Q: The target is an NYN domain-containing protein from Suessiales.

Target sequence: MAKRCTLLMDSDVHGPPSWPVALEVVRSEGSLVSASIFIAEGTGFTMDTDWGKRLQELGIEPKVVPAKEASIELCAEAMRLVMEEDVNVVCLAVKEDDFATLSQKLRTAGNTAGKQFSILEIGSLGDS

Starting minibinder: MNLSEILDLLEEAYKILQFVPREEREKGEEIIRRALRREELSEEEVEKIGEGSLSEELRKRLIRTIKKLIKKVKESQ

Backbone model:
């Protein structure tokens, strides 16, 4: 059985050169069922920008969020996926402090709900 | 710390939404999303969540959880 993998990225952590590498890491774990990147408002992003065209090519869904809320929005989607969807691997390219908090809460929530999944941290991909 | 409390509220909210038919969950998910973004949510919109889809007990729990979420997100500024 192929593992069902989801990818959630904070655009502040990885830029365009890292996106295809992140996808390759996730695909080595299983079948990619969703990929999203959270982009702050006020960055000038639109679907017509170089970022937008590249994301469309890669099949990564951009989610434009208020600047102060990017971490919260990403974490909310991760929780929704664990609680509402049948995912096996949650792949996170997020800020270090967010990873620590989110991974703890996702594991606790999954255990309480009887869901079996693993969490993969997508670390440095050369896009520091 | 606010992230930890927000995640607890989100866990509770999504757990209750699992009792809503999949076709109808999007309305609750959108209300949660708007709460996280500090968008204006009328009391009427929040009070209508889960009508016809949830028991009154679960509906009241969800509404309370969402109201707490709205408050906690505002406090995270």
């Amino acid at each position: 059985m192929a593992k069902r993998c989801t990818l959630l990225m904070d655009s502040d952590v990885h830029g365009p050169p890292s996106w295809p590498v992140a996808l390759e890491v996730v695909r080595s774990e299983g079948s990619l069922v969703s990929a999203s990147i959270f982009i702050a408002e006020g960055t000038g992003f639109t679907m017509d920008t170089d970022w937008g065209k590249r994301l469309q090519e890669l099949g990564i869904e951009p989610k434009v969020v208020p600047a102060k809320e990017a971490s919260i929005e990403l974490c909310a989607e991760a929780m929704r996926l664990v609680m509402e969807e049948d995912v096996n691997v949650v792949c996170l390219a997020v800020k270090e402090d967010d990873f620590a908090t989110l991974s703890q809460k996702l594991r606790t929530a999954g255990n309480t709900a009887g869901k079996q999944f693993s969490i993969l941290e997508i670390g440095s991909l050369g896009d520091s | 710390m606010n992230l930890s409390e927000i995640l607890d509220l989100l866990e509770e909210a999504y757990k209750i939404l699992q009792f809503v038919p999949r076709e109808e969950r999007e309305k609750g998910e959108e209300i949660i999303r708007r709460a996280l973004r500090r968008e204006e949510l009328s009391e009427e919109e929040v009070e209508k969540i889960g009508e016809g889809s949830l028991s009154e007990e679960l509906r009241k729990r969800l509404i309370r959880t969402i109201k707490k979420l709205i408050k906690k997100v505002k406090e995270s500024q």

A: All structures and binding outcomes here are computational predictions, and none has been measured.

Q: Is the binder's E11L variant a stronger binder?

A: No, it is predicted to be weaker, so the starting design remains the reference. In binder helix 1, E11 rests against target M79 and A109. Leucine keeps both and adds target M83 and T108, while binder K15 shifts from target M83 to T112. The added hydrophobic contact may not make up for displacing K15.

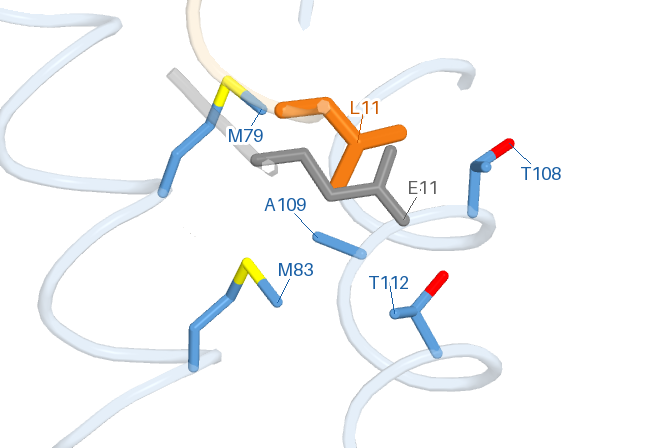
E11L near target M79, M83, T108 and A109, with the old side chain gray, the new one orange and target residues blue. These views use one predicted model apiece and draw its polar contacts as dashes; the text goes by what most predictions agree on, which may be fewer bonds.

Q: Is binding lower or higher after Y14F?

A: Higher, by prediction, and Y14F joins the reference. Tyrosine in helix 1 lies against target M79, R80, M83 and E84. Phenylalanine keeps all but E84, and binder L7 loses target M79. The ring probably suits the methionines and the arginine's carbon chain, with the hydroxyl a burden there.

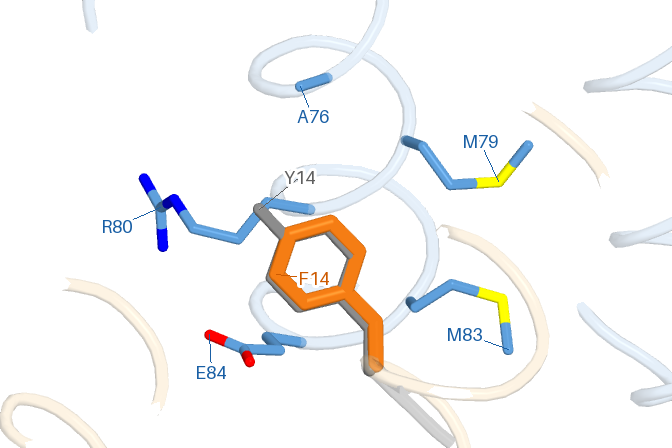
Y14F beside target M79, R80, M83 and E84.

Q: Can I order L10V without worrying about losing binding?

A: No, binding is expected to drop sharply. Both side chains touch target A76 from helix 1. Binder E11, K15 and Q18 gain contacts, while binder R25 loses target E84. That hardly explains so large a drop, though shorter, beta-branched valine may fill the space poorly and favor the helix less.

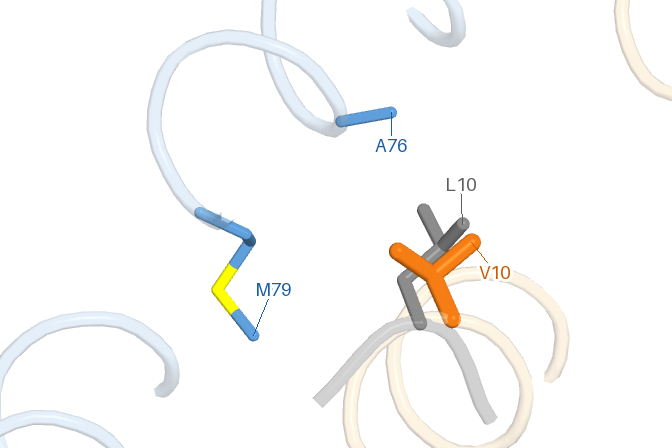
L10V beside target A76 and M79.

Q: Tell me if E11L compromises binding now that F14 is in place.

A: Yes, predicted binding is compromised. Leucine again adds target M83 and T108, and binder K15 again trades M83 for T112. Binder Q18 gains a hydrogen bond to target E84, but binder F14 loses target R80. The swap seems to unsettle its neighbors.

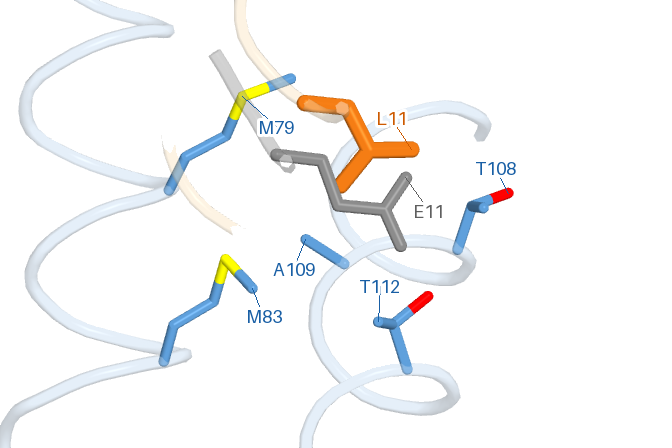
E11L with target M79, M83, T108, A109 and T112.

Q: Could you check whether V73M gives the target a stronger partner than the reference?

A: Yes, a stronger partner is predicted, and V73M is carried forward. Valine in binder helix 4 has no lasting contact with the target, whereas methionine reaches target I72. Its longer, flexible side chain plausibly helps cover that hydrophobic residue.

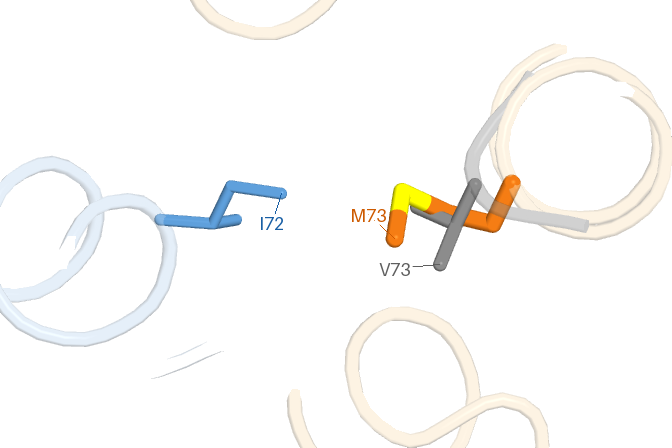
V73M beside target I72.

Q: Is K15L better, worse, or the same as the reference?

A: Far worse in the predictions. Lysine and leucine both touch target M83 from helix 1, and elsewhere binder R37 loses its hydrogen bond to the backbone of target V64. The local contacts do not explain the size of the loss.

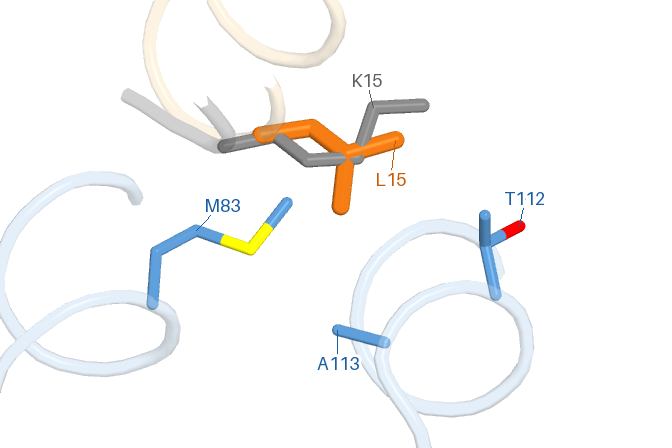
K15L near target M83, T112 and A113.

Q: Does F14N make a stronger binder?

A: No, the model makes it much weaker. Asparagine keeps target R80 and M83 but loses M79, while binder Q18 gains contact with target M83 and a hydrogen bond to its backbone. A small polar amide apparently cannot replace the ring's broad hydrophobic face.

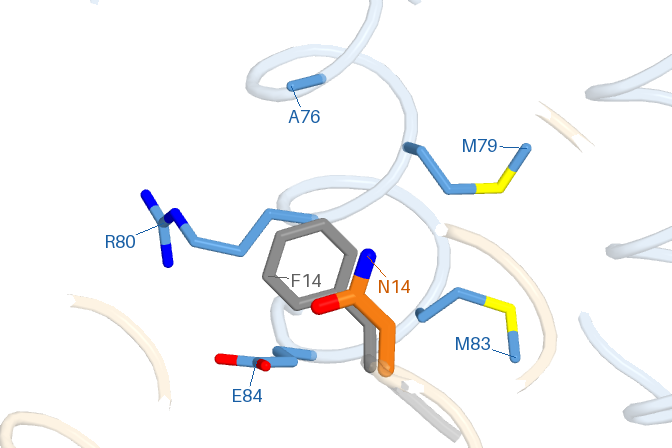
F14N among target A76, M79, R80, M83 and E84.

Q: Is binding lower or higher after L10E?

A: Predicted binding is much lower. Leucine sits against target A76, but the glutamate variant cannot be placed reliably, so its contacts are unknown. Burying a charge against that nonpolar spot is a likely cost.

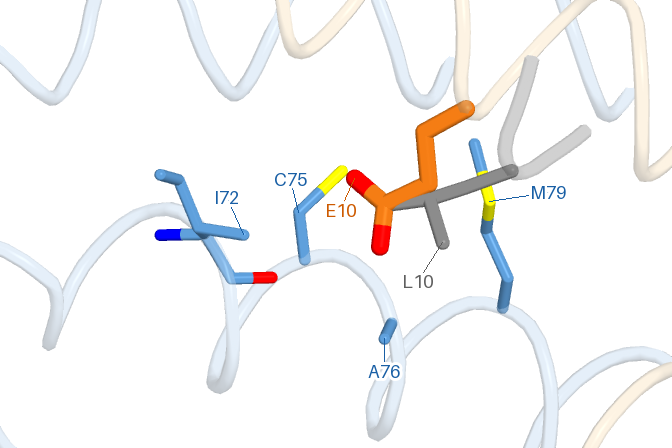
L10E near target I72, C75, A76 and M79.

Q: Can I order L10Y without risking binding?

A: No, expect a large drop. Tyrosine keeps leucine's contact with target A76 and adds a hydrogen bond to its backbone. Despite some gains elsewhere, binder L7 loses target L102, binder E11 loses target A109, and binder F14 loses target M79. The bulky ring may push helix 1 out of its fit.

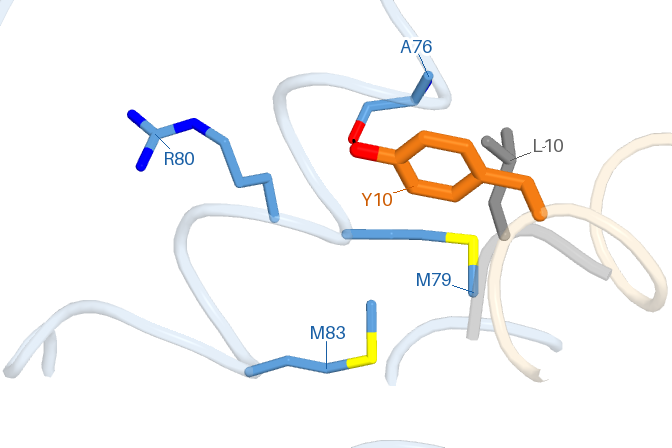
L10Y beside target A76, M79, R80 and M83.

Q: Tell me if L36Q compromises binding.

A: Yes, severely, according to the prediction. L36 in binder helix 2 lies against target I72, and with glutamine no dependable bound arrangement emerges. A polar amide is presumably a poor substitute in that hydrophobic pairing.

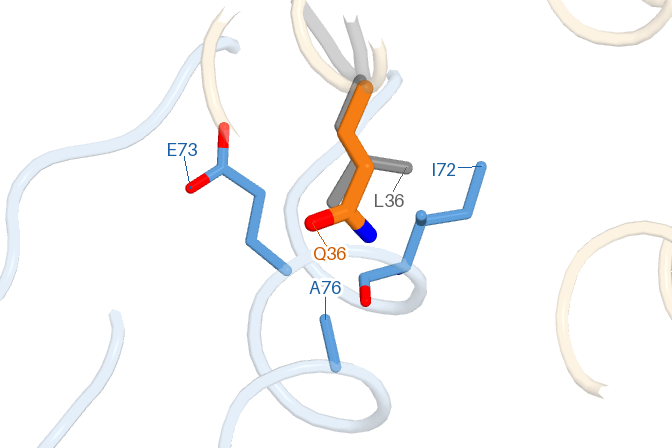
L36Q laid onto the earlier design's pose, with target I72, E73 and A76.

Q: Could you check whether R38S gives the target a stronger partner?

A: No, a weaker one is predicted. From a binder loop, R38 forms a salt bridge with target E69. Serine, short and uncharged, makes no consistent contact, so the missing charge pair is the likely cause.

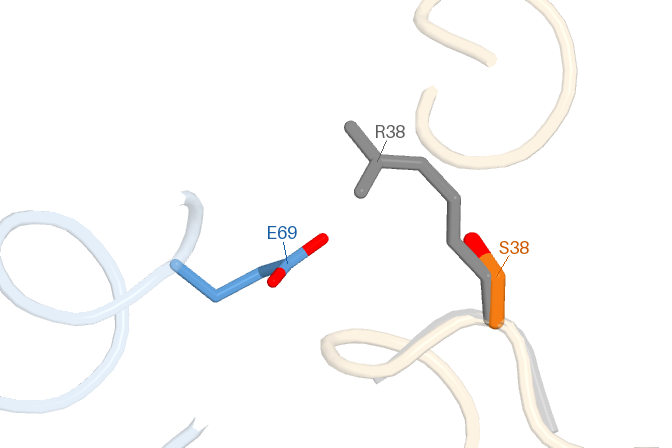
R38S near target E69.

Q: Is L7F better, worse, or the same for binding?

A: Much worse, as modelled. Phenylalanine in helix 1 touches target C75, L102 and K105, just as leucine does. Binder Q18 gains target M83, but binder L3 loses target C75. The ring may be too bulky for this site, crowding out its neighbor.

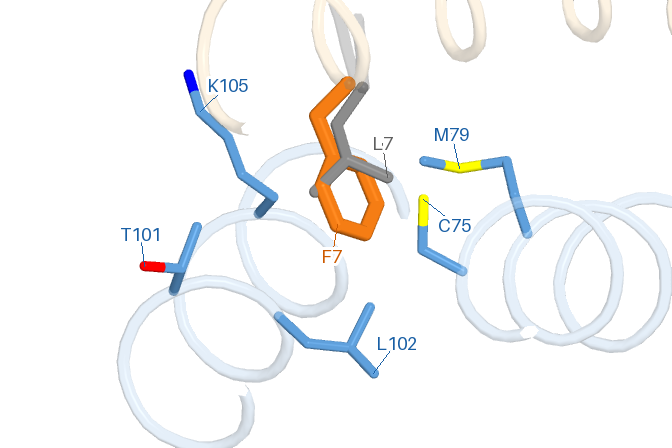
L7F among target C75, M79, T101, L102 and K105.

Q: Is the E29D variant a stronger binder?

A: Yes, it is predicted to be stronger, and E29D enters the reference. Glutamate in helix 2 forms a salt bridge with target R80 but also sits near negatively charged target E84. Aspartate still touches R80, without the bridge, and remains near E84, which binder F14 now contacts. The shorter side chain may let the ring settle, though the contacts give no clear explanation.

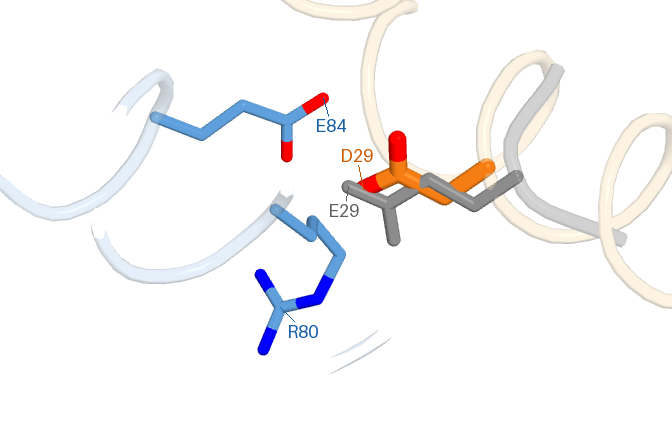
E29D beside target R80 and E84.

Q: Is binding lower or higher after F14W?

A: Lower, by prediction. Tryptophan keeps phenylalanine's partners and adds target A76. Binder E11 gains contacts too, but binder K15 moves from target M83 to T112, binder Q18 loses its hydrogen bond to target K115, and binder D29 loses target R80. The larger ring seems to fit at its neighbors' expense.

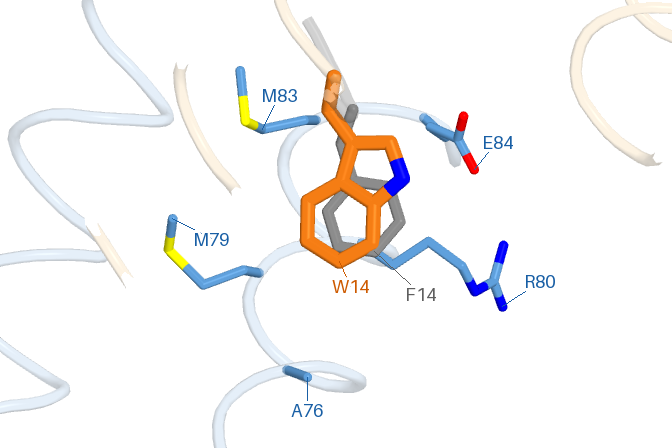
F14W among target A76, M79, R80, M83 and E84.

Q: Can I order M73L without worrying about binding?

A: No, binding is expected to fall. Methionine rests on target I72, whereas leucine only grazes it, and binder L36 loses I72 as well. Reach appears to matter here along with hydrophobic character.

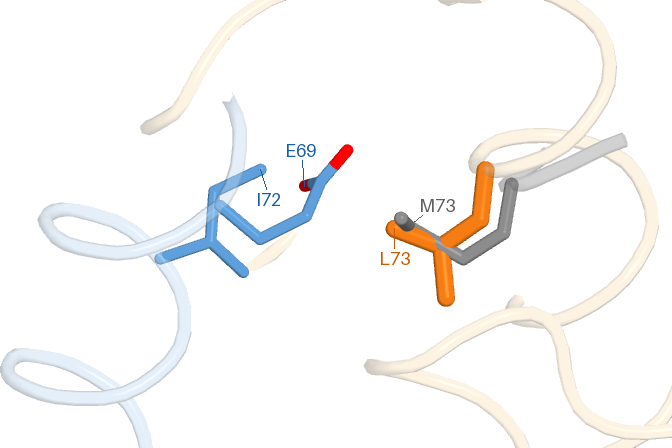
M73L near target E69 and I72.

Q: Tell me if L3I compromises binding.

A: No, predicted binding is about the same, and this round leaves the reference unchanged. Leucine, early in helix 1, touches target I72, C75 and T101, while isoleucine keeps only I72. Binder I6 gains that same target residue as binder L36 and M73 lose it. The contacts do not show why these losses are tolerated.

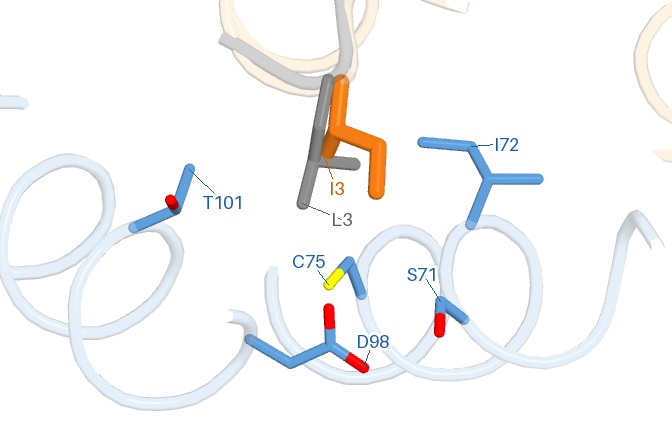
L3I near target I72, C75, D98 and T101.

Q: Could you check whether R37Q gives the target a stronger partner?

A: No, a far weaker one is predicted. R37 in binder helix 2 forms a salt bridge with target E73, lies against P66 and donates a hydrogen bond to the V64 backbone. Glutamine merely touches E73, and binder Q18, D29 and L36 also lose contacts. Arginine's charge and length probably both contribute.

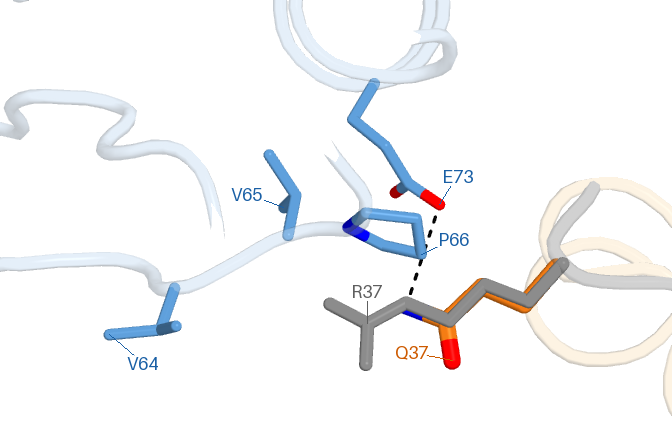
R37Q beside target V64, V65, P66 and E73.

Q: Is R37N better, worse, or the same as the reference?

A: Far worse, as computed. Asparagine only brushes target P66 and E73, with neither arginine's salt bridge nor its backbone hydrogen bond. Binder Q18 also loses target K115, and binder L36 loses target I72. A neutral amide again seems unable to hold this part of the interface.

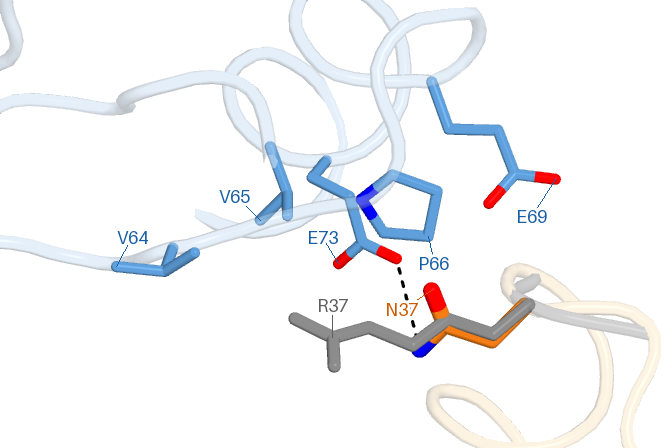
R37N near target V64, P66, E69 and E73.

Q: Is the K15E variant a stronger binder?

A: No, it is predicted to be weaker. Glutamate touches target M83 just as lysine does, so the contacts offer no explanation. Since leucine also loses ground, lysine's length or charge may help, but charge alone would not explain why glutamate costs less than leucine.

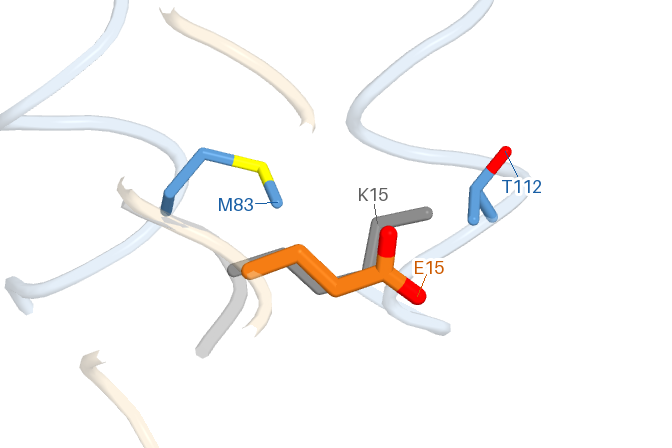
K15E beside target M83 and T112.

Q: Which design comes out best overall?

A: The one carrying Y14F/E29D/V73M. It is predicted to bind far better than the start, and its interface is modelled with confidence.

Final sequence: MNLSEILDLLEEAFKILQFVPREEREKGDEIIRRALRREELSEEEVEKIGEGSLSEELRKRLIRTIKKLIKKMKESQ

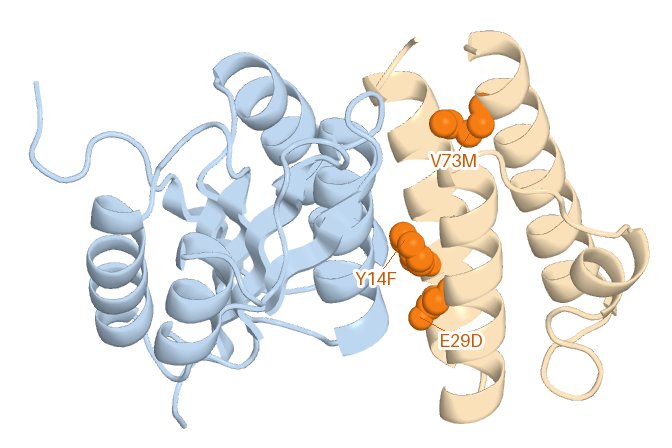
The final complex, with the target pale blue, the binder pale orange and the Y14F/E29D/V73M side chains as orange spheres.

Q: What does this target want from a binder?

A: The predictions favor closely fitted hydrophobic side chains along the target helix that runs through I72, A76, M79 and M83. On the binder, that means leucine at 7 and 10, phenylalanine at 14, and leucine at 36 with methionine at 73 to cover target I72. Binder position 3 accepts either leucine or isoleucine.

Around that core, they favor keeping binder R37 for target E73 and the V64 backbone, binder R38 for target E69, and binder K15 beside target M83, with aspartate preferred to glutamate at binder position 29. The model also pairs binder S4 and D8 with target K105, and binder R22 with target E85, although no swap tests those pairs.

They argue against the polar replacements tried at binder positions 10, 14 and 36, against bulkier rings at 7, 10 and 14, and against shorter side chains at 10, 37, 38 and 73. Leucine at 11 or 15 is also disfavored. Extra contacts alone are a poor guide: E11L and F14W each touch more of the target, yet both disturb their neighbors and lower predicted binding.